The starting design is a 116-residue nanobody, and its target is an ApeI dehydratase-like domain-containing protein from Gammaproteobacteria.

Target: MTKRKPTIISTQTQAQDDNQPSVVITMRVDDDILDFTGHFPGHPLLPGVTQVDWAIYYGQIYLQANSVFQGMEVLKFQEPILPNAEVELELRWVKDKEKLYFSFSSKQGESMSKHSSGRILLGQ

Starting nanobody: QLQLVESGGGLVQAGGSLRLSCTASGSDYPIGWFRQGPGKEREFVAYIRVSSGNAYYADSVKGRFTISRDNAKNTLYLQMNSLKSEDTAVYYCAAIDLFFGLILVWGKGTRVTVSS

Predicted complex (target, then binder):
Amino acid sequence: MTKRKPTIISTQTQAQDDNQPSVVITMRVDDDILDFTGHFPGHPLLPGVTQVDWAIYYGQIYLQANSVFQGMEVLKFQEPILPNAEVELELRWVKDKEKLYFSFSSKQGESMSKHSSGRILLGQ
Amino acid sequence: QLQLVESGGGLVQAGGSLRLSCTASGSDYPIGWFRQGPGKEREFVAYIRVSSGNAYYADSVKGRFTISRDNAKNTLYLQMNSLKSEDTAVYYCAAIDLFFGLILVWGKGTRVTVSS
């Protein structure tokens, strides 16, 4: 088996709006995740495409988001996610627009380090 | 068209210093330095994120090399101090696609030779 997913530490669902369910997932990005391979020798970092893949995967599991990828918009990739980082993935599924909003971040003391964010278009 | 032009390579004695420059035109992509020593694979050296100014270094150069950027000149610098014979390599500037984890464009390279 190849390892392509993080270790989930915790999940917190927020059901304030049935039309826009959301979840915050705390995870550890273990250093043996295969997606680090080749990116780059001597300085591994998690590719943005892997971050989007995880957002879709967990959006389907926790928010029952649609499964058919139709595109992405407003993508930002800022601070790289490095091996063994502990990060929070915030997801929000906007049912009426069929868009999955995602944001990866981590804490550094009292401040947050922004890793990535975007909107993923998912159809039925 | 994105174009990367390196300069500043040369012969330097061990323990010495050298500054490499990379002029990048038409790029919003992260730009970094890679190197290829004799008989070795090309390896990462340093990278700087345009938006944050944060710098990242290979372990073999931490504390000795400093990457910096002059946005007004579209120029990336690699200050190399306390040079060792192991630093002998062709140094390449490269534009990075963080989404795919790929190098988009390589420069032609500039040779650094560290003599004892």

The structures and the effects of each substitution are computed, not measured. Numbering runs sequentially along each chain, without an antibody scheme.

The binder's third loop sets L98 and F99 against a helix, hydrogen bonding to the target's backbone at G48 and V49, while its I96 and I103 touch target F40. Around the second loop, binder S52, N54 and Y56 hydrogen bond to target E79. This design is our first lead, and each round starts from the current lead.

## Round 1: F99G

Up, down or flat: how does F99G affect binding?

Prediction: Down.

Binder F99 nestles against target G48, V49, M72 and F77. With glycine, the binder cannot be placed reliably. Glycine could still make the backbone hydrogen bonds, so the missing ring or a floppier loop is probably responsible.

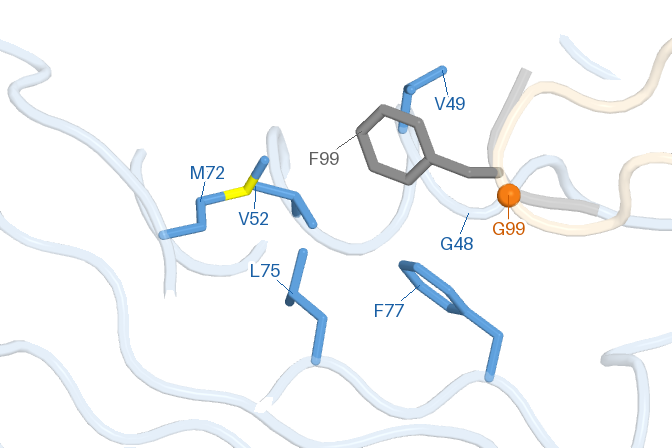
F99G, with the old side chain in gray, the new residue in orange and target G48, V49, V52, M72, L75 and F77 in blue. These views use one predicted model apiece and draw its polar contacts as dashes; the description keeps to bonds found in a majority of the models.

## Round 2: N54D, Y56G and I103V

Do N54D, Y56G and I103V make the binder less effective?

Prediction: Yes, less effective.

No dependable pose emerges. Aspartate would put a negative charge beside target E79, glycine removes the ring lying against target H43 and P80, and valine has less reach toward target F40. Any of these could contribute.

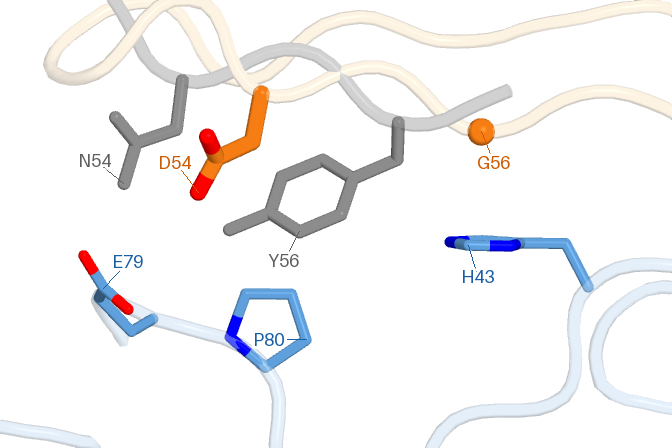
Y56G and N54D beside target H43, E79 and P80.

## Round 3: S52A

Is S52A expected to increase affinity?

Prediction: No, a decrease is expected.

Binder S52 hydrogen bonds to target E79. Alanine lacks the hydroxyl, and the binder's placement becomes uncertain, suggesting that this small bond matters.

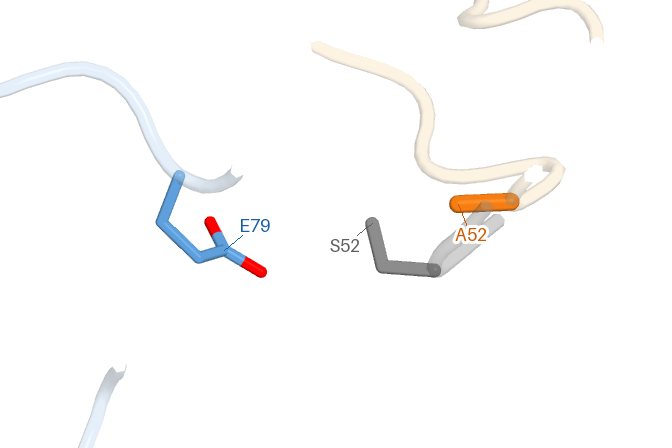
S52A next to target E79.

## Round 4: R49T

Briefly, what does R49T do to binding?

Prediction: Improves it greatly.

Binder R49 touches target Q78 and bonds to the backbone of F77 and Q78. Threonine instead sits against target E79 and hydrogen bonds to it. New contacts also join binder Y47 to target P80, Y56 to L82 and L98 to F77, so the shorter side chain may let the surfaces settle closer. R49T enters the current lead.

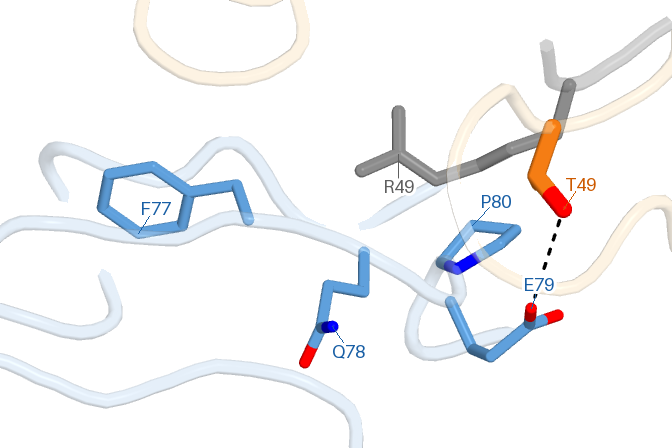
R49T with target F77, Q78, E79 and P80.

## Round 5: S52T

Does the S52T variant bind less or more avidly than the current lead?

Prediction: Less avidly.

Threonine keeps serine's hydrogen bond to target E79 and presses against that residue, while binder F100 loses touch with target V49. The extra methyl may crowd the site, but the contacts offer no clear explanation.

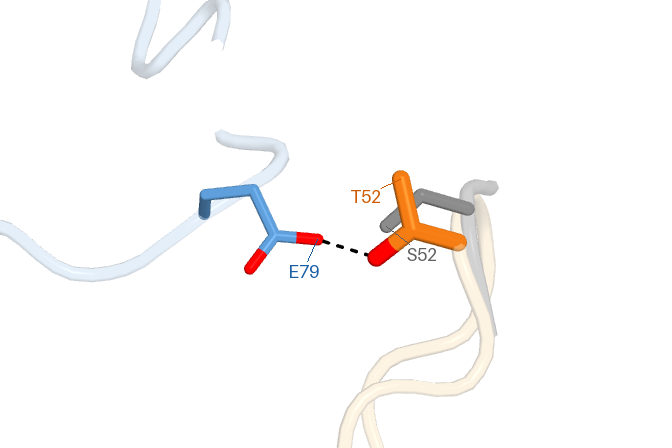
S52T next to target E79.

## Round 6: Y47L, Y56K and G101L

How does a variant with Y47L, Y56K and G101L fare against the current lead?

Prediction: Far worse.

Both binder tyrosines rest on target H43 and P80, and the backbone of G101 bonds to target H39. The variant has no trustworthy pose. Lost rings or added bulk in the loop could be responsible.

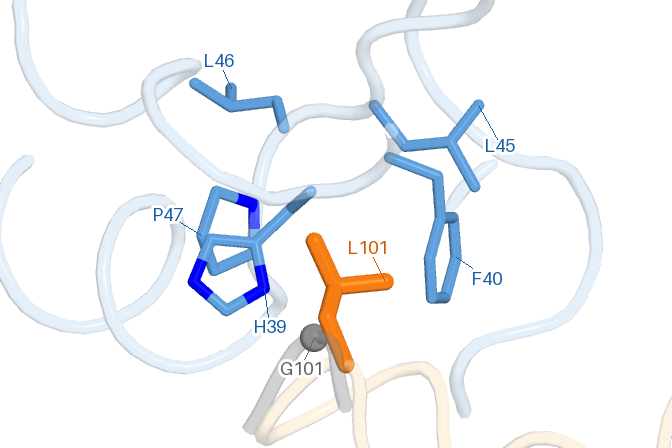
G101L among target H39, F40, L45, L46 and P47.

## Round 7: Y56M

Does Y56M send binding up, send it down or leave it flat?

Prediction: Sharply down.

Binder Y56 covers target H43, P80 and L82 while hydrogen bonding to E79. Methionine is hydrophobic but offers neither a flat ring nor a hydroxyl, which likely explains why the complex no longer models convincingly.

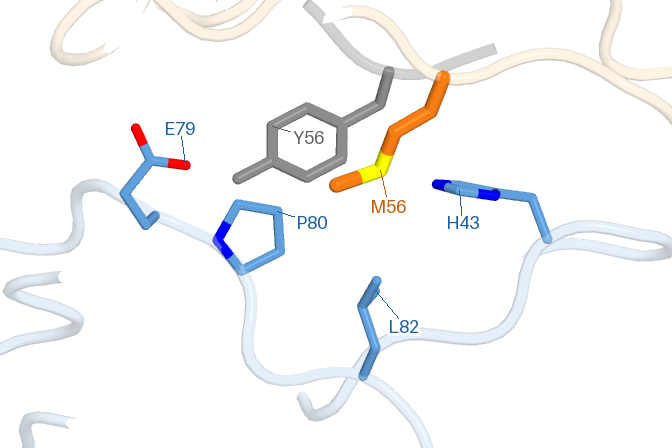
Y56M with target H43, E79, P80 and L82.

## Round 8: Y47A, Y56L and F100N

Do Y47A, Y56L and F100N render the binder less effective?

Prediction: Yes, much less effective.

The binder gives up both rings over target H43 and P80, plus the one touching target V49, and its position becomes doubtful. Given round 7, losing Y56 might be enough, though it is not isolated here.

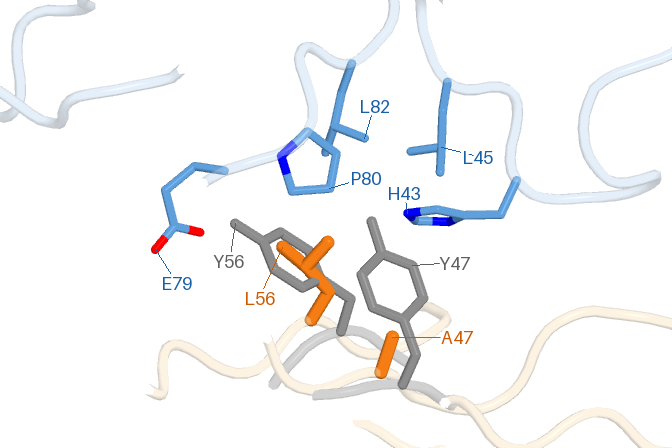
Y56L and Y47A near target H43, L45, E79, P80 and L82.

## Round 9: S51Q, Y56K and L102F

Should we expect higher affinity from S51Q, Y56K and L102F?

Prediction: No, lower affinity.

Binder Q51 adds a hydrogen bond to target Q78, and position 102 still only grazes target F40. Lysine, despite a charge that suits target E79, hardly reaches it or H43. Binder N54 also lets go of E79, and F99 of target M72. The missing tyrosine is again the likeliest cause.

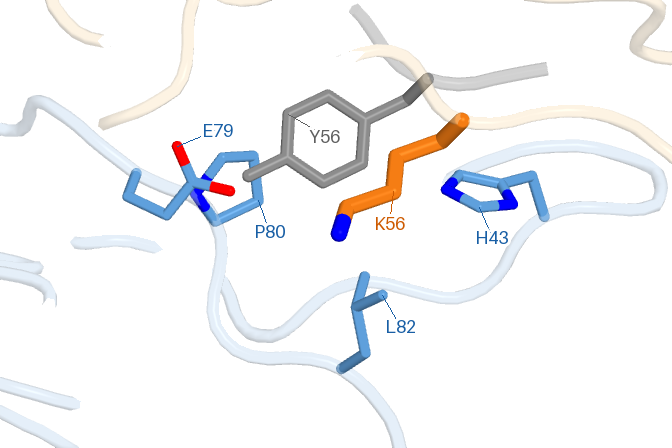
Y56K with target H43, E79, P80 and L82.

## Round 10: L98I

In brief: L98I and binding?

Prediction: Impairs it severely.

Binder L98 fits against target L45 and F77, with its backbone bonded to G48. Isoleucine yields no reliable placement. It is the same size but branches nearer the backbone, which may disturb both the fit and the bond.

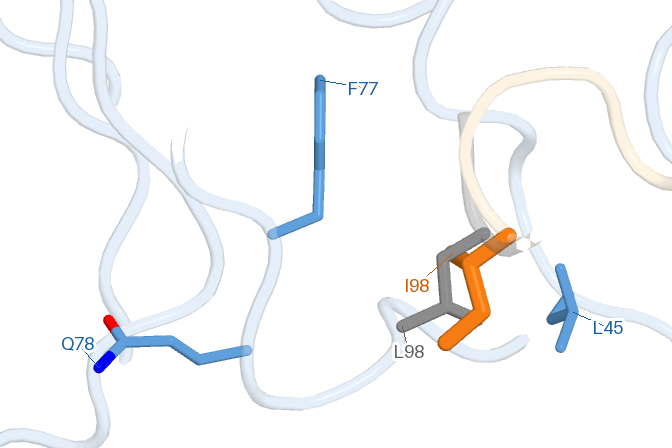
L98I beside target L45, F77 and Q78.

## Round 11: G101A

Would the G101A variant bind less or more avidly than the current lead?

Prediction: More avidly.

Alanine preserves the backbone bond to target H39 and adds packing against H39 and P47. Its methyl seems to fill a small gap, outweighing the lost contact between binder F100 and target V49. G101A is carried forward.

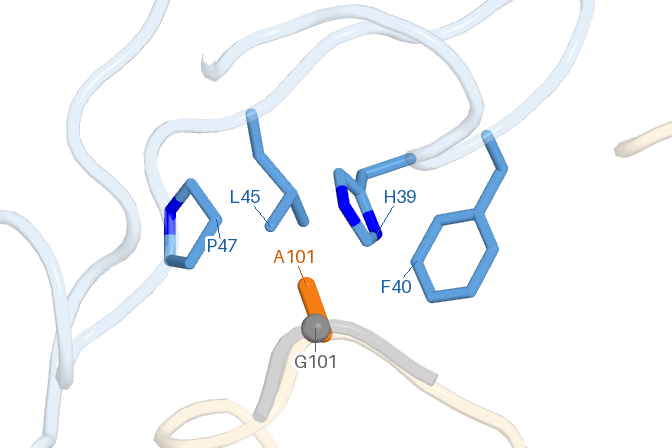
G101A among target H39, F40, L45 and P47.

## Round 12: P30I

How does the P30I variant fare compared with the current lead?

Prediction: It fares better.

Binder P30, in the first loop, has no consistent contact with the target, and isoleucine merely brushes target Q78. That explains little, though removing proline may relax the loop. P30I is kept.

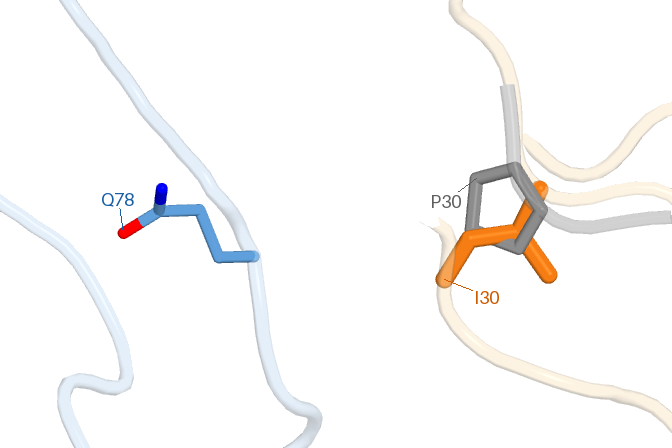
P30I near target Q78.

## Round 13: Y47F, L98W and A101G

Up, down or flat: where do Y47F, L98W and A101G take binding?

Prediction: Far down.

By now binder Y47 hydrogen bonds to target H43, and phenylalanine lacks its hydroxyl. Tryptophan may overfill the space by target L45 and F77, and glycine undoes round 11. With no credible pose, these effects cannot be separated.

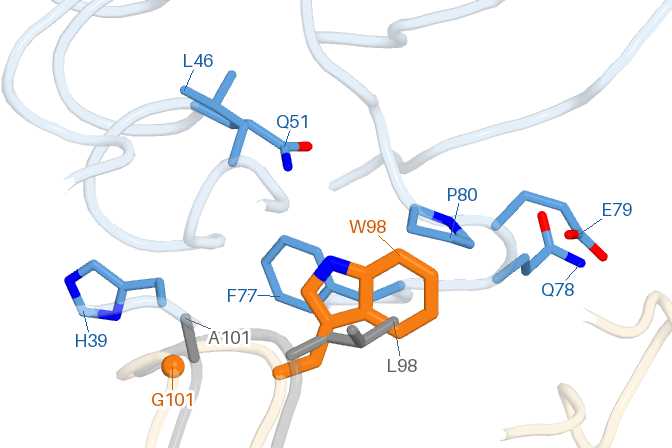
L98W and A101G with target H39, L46, Q51 and F77 through P80.

## Round 14: Y47R

Does Y47R make the binder less effective?

Prediction: Yes, less effective.

Like tyrosine, arginine bonds to target H43 and lies against H43 and P80. However, binder Y56 loses its own contact with P80, hinting that the ring at 47 helps position its neighbour.

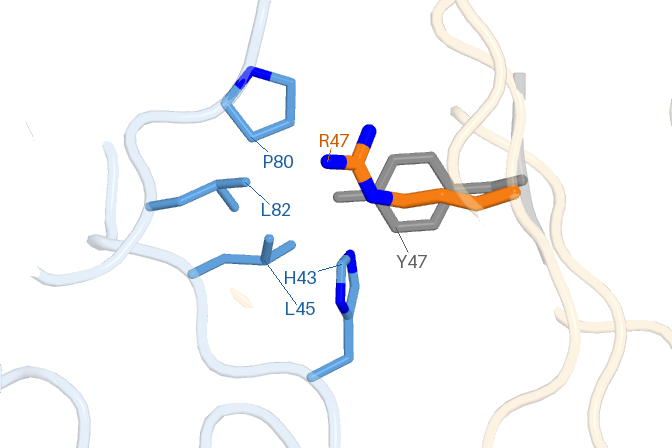
Y47R beside target H43, L45, P80 and L82.

## Round 15: V50S

Is V50S expected to raise affinity?

Prediction: No, little change is expected.

Neither valine nor serine at this binder position makes lasting contact with the target, which fits the result. The current lead keeps valine.

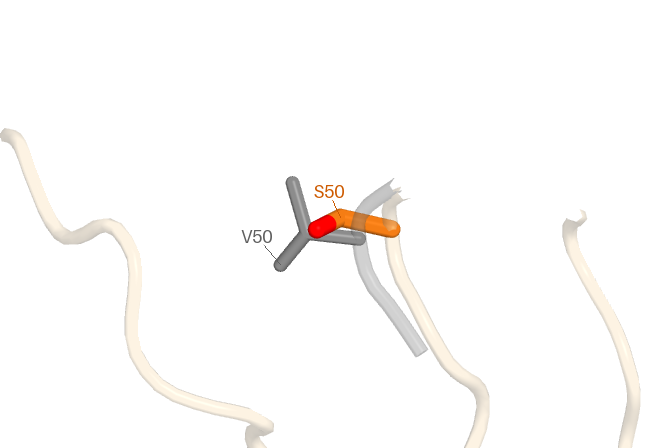
V50S, with no target residue close enough to draw.

## Round 16: F100R, L102E and L104A

Briefly, what do F100R, L102E and L104A do to binding?

Prediction: Improve it.

Binder F100 skims target H39 and P47, and arginine skims only H39. Position 102 stays at the fringe of target F40, and 104 has no regular target contact either way. These contacts do not explain the gain, and no single substitution can take credit. All three are kept.

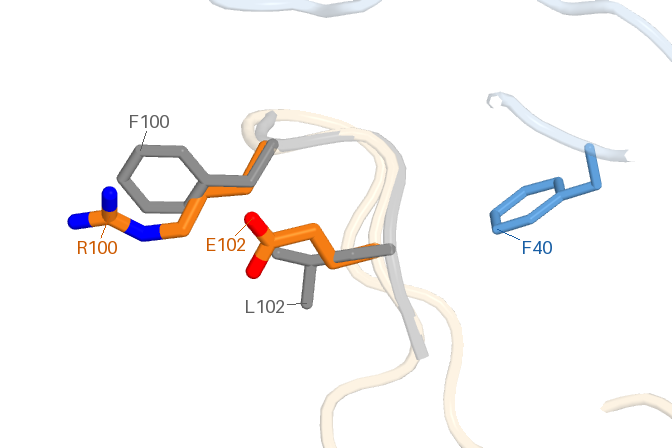
F100R and L102E near target F40.

## The final design

The best design carries P30I, R49T, F100R, G101A, L102E and L104A. Its interface is modelled with confidence, and it is predicted to bind far better than the start.

Final nanobody: QLQLVESGGGLVQAGGSLRLSCTASGSDYIIGWFRQGPGKEREFVAYITVSSGNAYYADSVKGRFTISRDNAKNTLYLQMNSLKSEDTAVYYCAAIDLFRAEIAVWGKGTRVTVSS

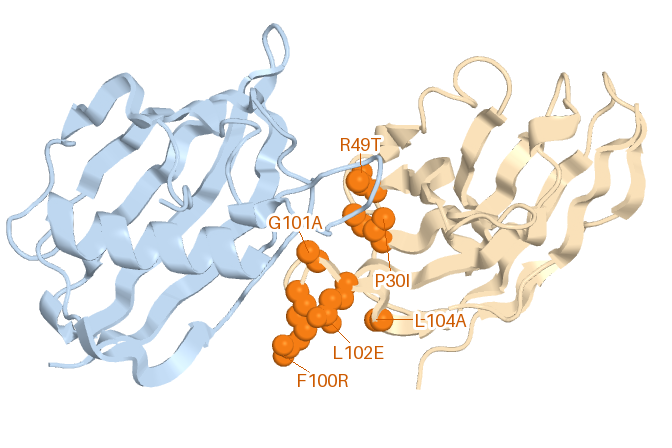
The final complex, with the target in pale blue, the binder in pale orange and side chains that differ from the start as orange spheres.

## What this target wants

Around target E79, the predictions favor compact, neutral hydrogen bond donors: binder T49, S52 and N54. Over target H43 and P80, they favor tyrosines at binder 47 and 56, which combine flat packing with hydrogen bonding. In the third loop, they favor L98 and F99 against the hydrophobic patch around target F77, and a small A101 against target H39 and P47. Binder I96 and I103 supply hydrophobic contact with target F40, though neither is tested alone.

The predictions argue against replacing either tyrosine, keeping a long arginine at 49, removing the hydroxyl or adding a methyl at 52, moving the branch at 98, or stripping the ring from 99. There is more freedom at binder 30, 50, 100, 102 and 104, which touch the target little or not at all.